Q: The target is a stress-response A/B barrel domain-containing protein from Ustilaginomycotina, possibly just one domain of it: MTITHIVSFRYANSVSEAERNKYFDELLALKHTCLRDGKPYIRALVGGCANTSPEGAGKGFDHTFVVTFASADDVKHYLETDDVHMEFASRVKPLLADAFIYDFETVEA

The starting binder is a nanobody: QLQLVESGGGLVQAGGSMRLSCAASRNIRYYELGWHRQAPGKQRELVAKILNTVINYADSVKGRFTISRDNTKNTVYLQMNSLKVEDTAVYYCAAIIGFSPDAYWGQGTQVTVSS

Where do they meet?

A: Mostly on the target's helical surface between L79 and P94, along with loop residue L96 and strand residues F9, A99 and I101. The nanobody uses all three of its binding loops, or CDRs. Numbering runs sequentially along each chain and follows no antibody scheme. All the structures and binding outcomes here are computed, and none has been measured.

Q: In the binder's CDR3, F99 rests against target F9, K93, L96, A99 and I101. What does F99V do?

A: It ranks far worse than the starting design, which remains the current lead. The prediction finds no reliable placement for this mutant. Valine is hydrophobic too, but it is probably too short to cover the largely nonpolar patch that the ring occupies.

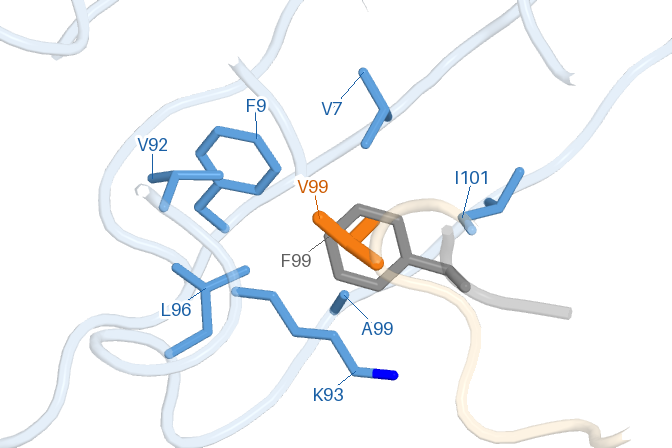
F99V is shown with the old side chain in gray, the new one in orange, and target residues including F9, K93, L96 and I101 in blue. Each close-up shows one of several predicted models, with close polar atoms joined by dashes; the text counts only contacts that most of the models share.

Q: Binder Y30, in CDR1, lies against target D83, M86, E87 and S90. How does Y30F fare?

A: It ranks about level, so tyrosine stays. Phenylalanine touches the same residues, which suggests that the hydroxyl adds little.

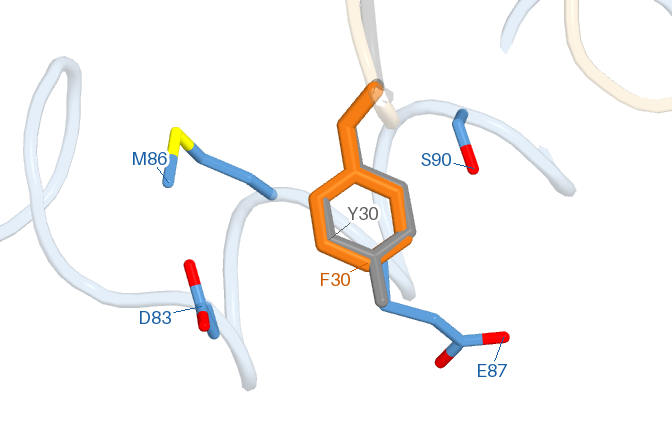
Y30F is shown beside target D83, M86, E87 and S90.

Q: What about I97R in CDR3, where isoleucine contacts target M86?

A: That comes out ahead in the prediction and becomes the current lead. Arginine lies against target E80 and forms a salt bridge with it, in place of the M86 contact. The gain may come from reaching E80, whether through charge or through packing.

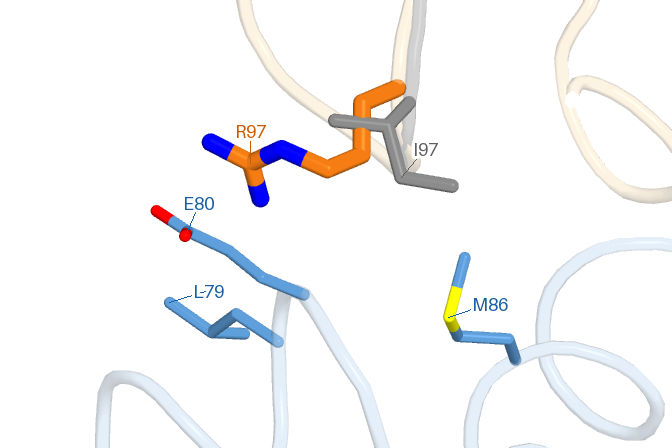
I97R is shown with target L79, E80 and M86.

Q: Binder Y31 only grazes target M86, while R97 has that salt bridge. What happens with Y31L+R97I?

A: The ranking hardly moves, and the current lead keeps Y31 and R97. L31 still grazes M86, I97 brushes target L79, E80 and M86, and binder R26 gains a hydrogen bond to the E80 backbone. That bond or Y31L might offset the loss of arginine, but the pair doesn't separate these effects.

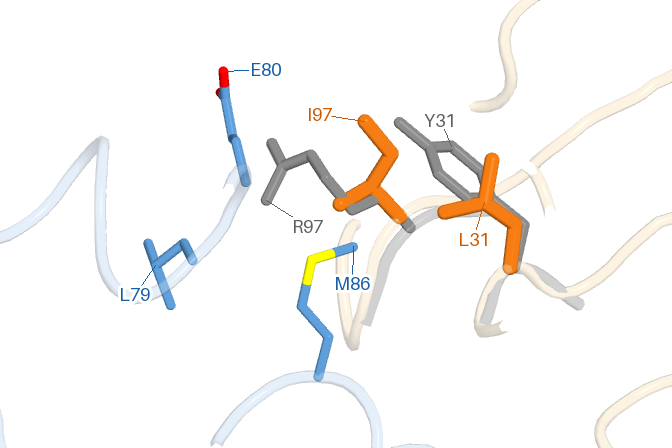
Y31L+R97I is shown near target L79, E80 and M86.

Q: And R97L, which also replaces the arginine paired with target E80?

A: The modelled interaction gets stronger, and L97 is carried forward. Leucine packs against both E80 and M86 of the target, so a salt bridge isn't required here. Its shape plausibly lets it span the two, where isoleucine mainly meets M86 and arginine E80.

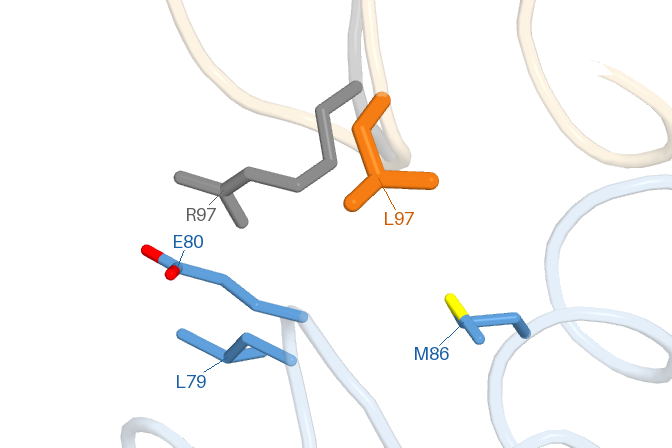
R97L is shown alongside target L79, E80 and M86.

Q: Binder Y30 sits on the target helix around M86, and V54 in CDR2 touches target P94. What comes of Y30N+V54Y?

A: It scores below the current lead, so neither mutation is kept. The nanobody shifts position. N30 meets target E80, T81 and M86 and hydrogen-bonds to the D82 backbone, while Y54 only skims S90. Binder R29 gains a salt bridge to D83, and binder L51 and N52 reach M86. However, binder L51 loses target P94, L97 loses M86, and F99 loses target A99. The new contacts apparently don't repay the lost packing, though neither mutation can be blamed alone.

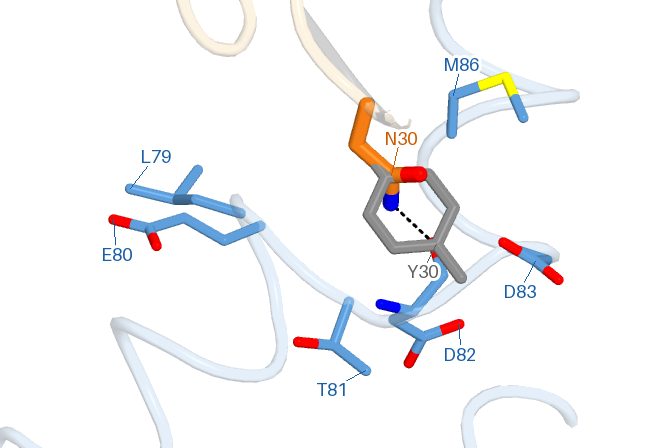
Y30N is shown with the old binder laid onto the new pose, near target E80, T81, D82, D83 and M86.

Q: Binder N52, in CDR2, makes only glancing contact with target S90 and R91. Does N52S matter?

A: The calculation has no clear preference, and N52 stays. Serine touches the same residues just as lightly, consistent with swapping small polar groups at the edge of the interface.

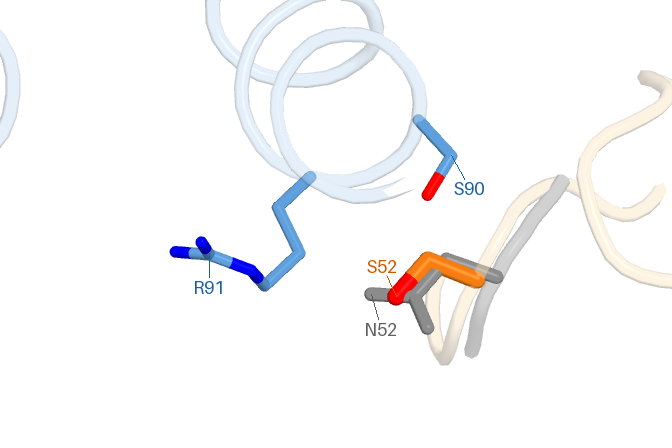
N52S is shown next to target S90 and R91.

Q: What does Y30W do where tyrosine covers target D83, M86, E87 and S90?

A: It scores about even with the current lead and isn't adopted. Tryptophan hydrogen-bonds to D83 and packs against M86 and E87, while binder N52 gains packing and a hydrogen bond with S90. There seems to be room for a larger ring, but the added hydrogen bonds bring no clear predicted gain.

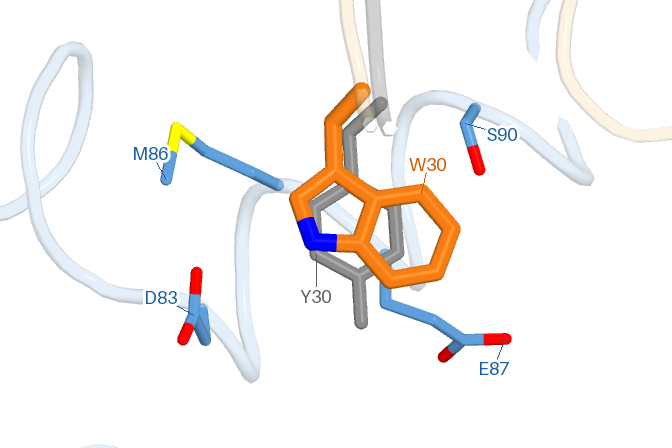
Y30W is shown against target D83, M86, E87 and S90.

Q: How about F99N, at the patch formed by target F9, K93, L96, A99 and I101?

A: The calculation strongly disfavors it, so F99 is retained. As with valine, no dependable binding pose emerges. Asparagine is both smaller and polar, and together the two mutants suggest that this patch needs hydrophobic bulk.

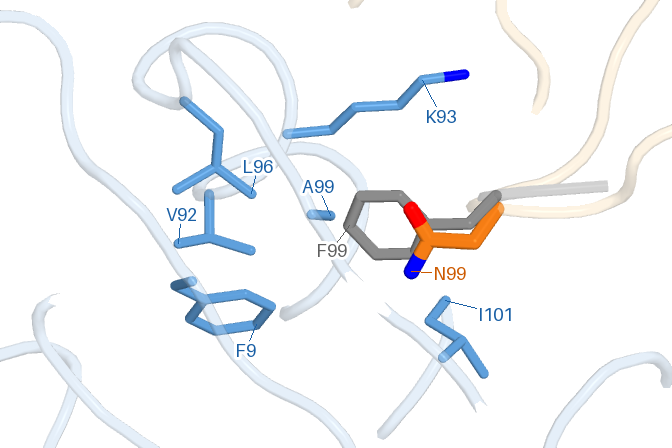
F99N is shown with the mutant laid onto the earlier design's pose, among target F9, K93, L96, A99 and I101.

Q: Binder L51, in CDR2, leans on target S90, K93 and P94. What is the effect of L51I?

A: This mutant ranks better and takes over as the current lead. Isoleucine touches the same residues, and neighboring binder N52 now settles against S90. Moving the side chain's branch closer to the backbone may refine the local fit, though the contacts alone don't establish that.

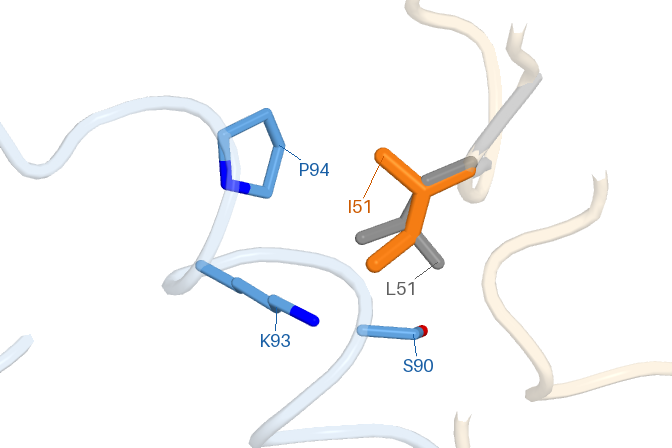
L51I is shown with target S90, K93 and P94.

Q: Suppose the binder's ring over target D83, M86, E87 and S90 is replaced, as in Y30P?

A: It comes out far behind in the prediction and is dropped. Proline keeps only the M86 contact, and binder N52 trades target S90 for R91. Reduced coverage of the helix is a likely cause, and proline may also constrain the CDR1 backbone.

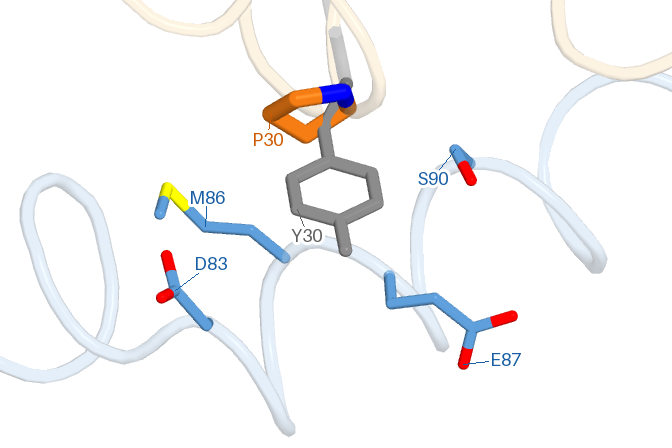
Y30P is shown near target D83, M86, E87 and S90.

Q: Binder E32, in CDR1, forms a salt bridge with target K93. What about E32D?

A: The modelled interaction gets much weaker, so glutamate stays. Aspartate still makes the salt bridge, but binder Y30 loses target D83, and binder I51 loses S90 and K93. Since aspartate is one methylene shorter, maintaining the charge pair may pull the surrounding surfaces out of register.

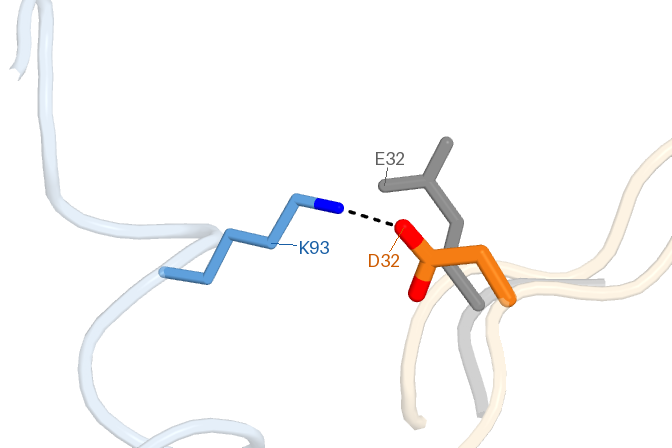
E32D is shown with target K93.

Q: Binder N52 now rests on target S90, and P101 in CDR3 has no consistent target contact. How does N52S+P101E do?

A: It is favored by the calculation, and both mutations join the current lead. S52 packs against S90 and R91, E101 has no consistent contact either, and binder Y30 loses S90. N52S alone makes little difference in the earlier L51 background, so the gain could come from P101E, from serine beside I51, or from the combination. The contacts don't settle which.

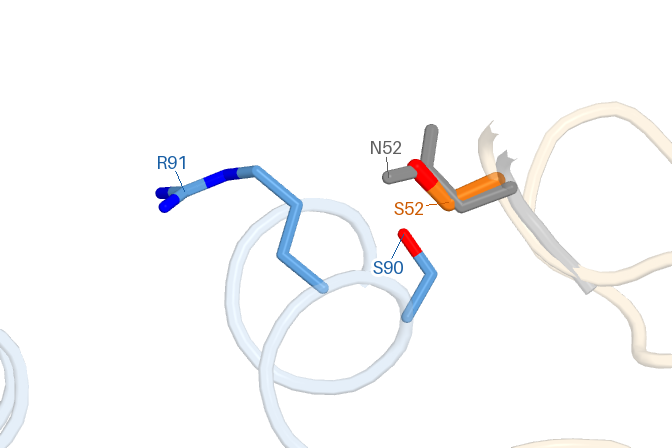
The N52S mutation of this pair is shown beside target S90 and R91.

Q: And V54T, where the binder's valine touches target P94?

A: There is little change in rank, and V54 is kept. Threonine has nearly the same shape and preserves the P94 contact, so this spot appears to tolerate a hydroxyl.

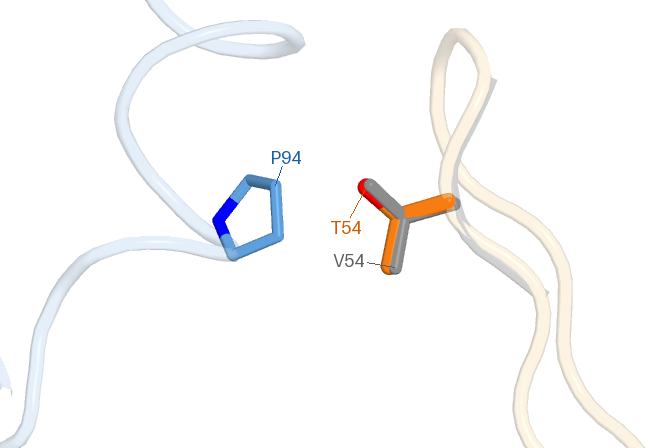
V54T is shown next to target P94.

Q: What does I51Y do to the binder's contact with target S90, K93 and P94?

A: The mutant scores far below the current lead, which keeps I51. Tyrosine touches the same residues, so the contacts don't explain the drop. Its ring may fit poorly in a space that accommodates leucine and favors isoleucine.

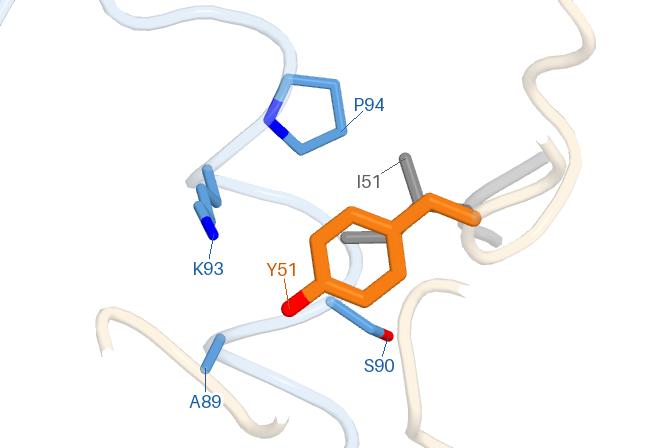
I51Y is shown among target A89, S90, K93 and P94.

Q: How does E32K fare, given the glutamate's salt bridge to target K93?

A: It ranks far worse and is discarded. The prediction cannot place the nanobody with any confidence. Lysine would put a positive charge opposite K93, presumably turning attraction into repulsion.

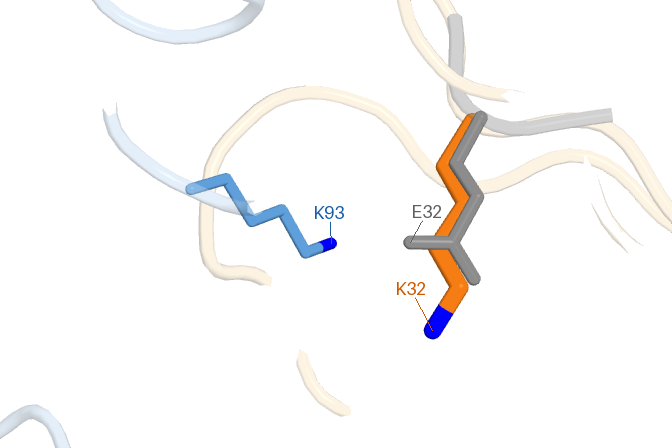
E32K is shown beside target K93.

Q: In the current lead, Y30 contacts target D83, M86 and E87. What happens with Y30H?

A: The two come out roughly tied, so Y30 remains. Histidine hydrogen-bonds to D83 and lies against M86 and E87, and binder R29 gains a salt bridge to D83. A smaller, more polar ring seems able to do the same job.

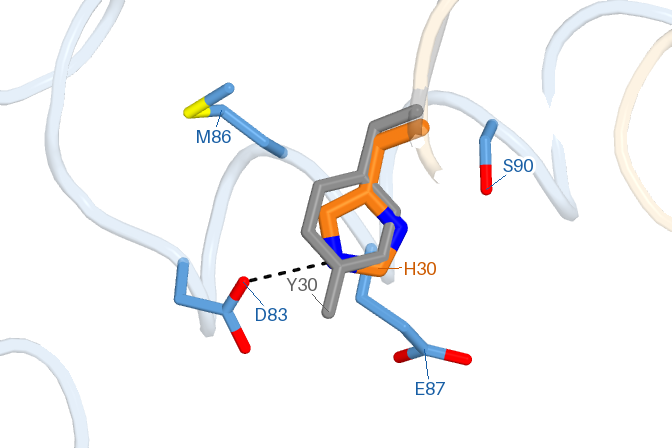
Y30H is shown with target D83, M86, E87 and S90.

Q: And Y30I, facing those same target residues?

A: It is heavily disfavored by the calculation, leaving the current lead unchanged. Isoleucine reaches only M86, and binder L97 loses target E80. Hydrophobicity alone seems insufficient here, since the tolerated replacements all have flat aromatic rings that also reach D83 and E87.

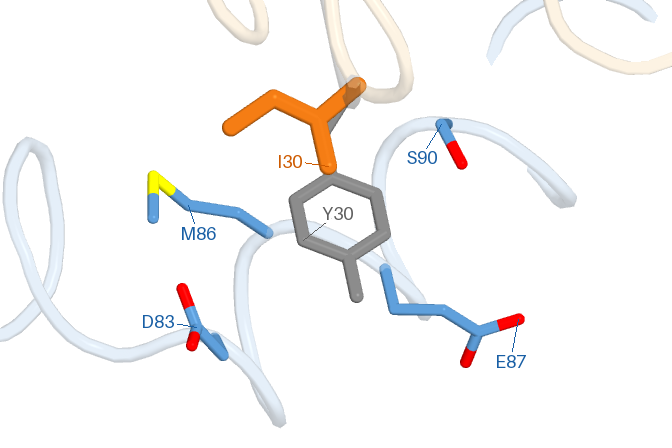
Y30I is shown alongside target D83, M86, E87 and S90.

Q: Which design ranks best overall?

A: The one carrying L51I+N52S+I97L+P101E. It ranks far better than the start, and its interface is predicted with confidence. Its sequence is: QLQLVESGGGLVQAGGSMRLSCAASRNIRYYELGWHRQAPGKQRELVAKIISTVINYADSVKGRFTISRDNTKNTVYLQMNSLKVEDTAVYYCAAILGFSEDAYWGQGTQVTVSS

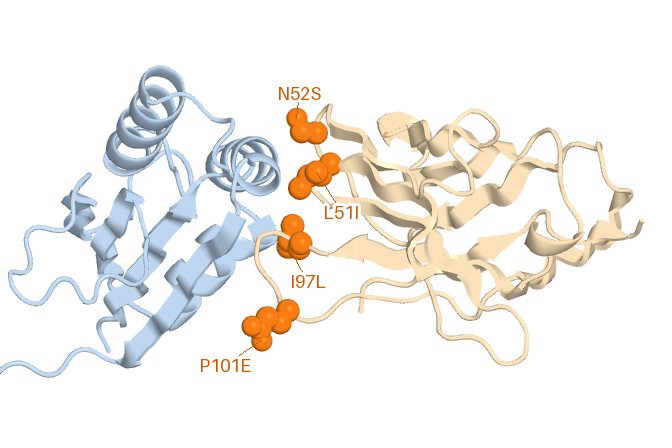
The whole final complex is shown with the target in pale blue, the binder in pale orange, and the side chains that differ from the start as orange spheres.

Q: So what does this target want from a binder?

A: The predictions favor a large hydrophobic ring at binder position 99, where phenylalanine covers target F9, L96, A99 and I101 and touches K93. That lysine is a hub, also making a salt bridge with binder E32 and a hydrogen bond with the backbone of binder G98. At binder position 32, both glutamate's charge and its length appear to matter. Position 30 does best with an aromatic ring across target D83, M86 and E87, with tyrosine, phenylalanine, tryptophan and histidine about equally acceptable.

Around these, the calculation favors closely fitting aliphatic side chains: isoleucine at 51 against target S90, K93 and P94, and leucine at 97 across target E80 and M86. Binder position 54 accepts valine or threonine, and S52 with E101 is favored as a pair, for unclear reasons.

The predictions argue against small side chains at 99, a shorter acid or a positive charge at 32, proline or isoleucine at 30, and tyrosine at 51. Extra polar contacts don't reliably improve the ranking, so preserving the packing looks like the better guide.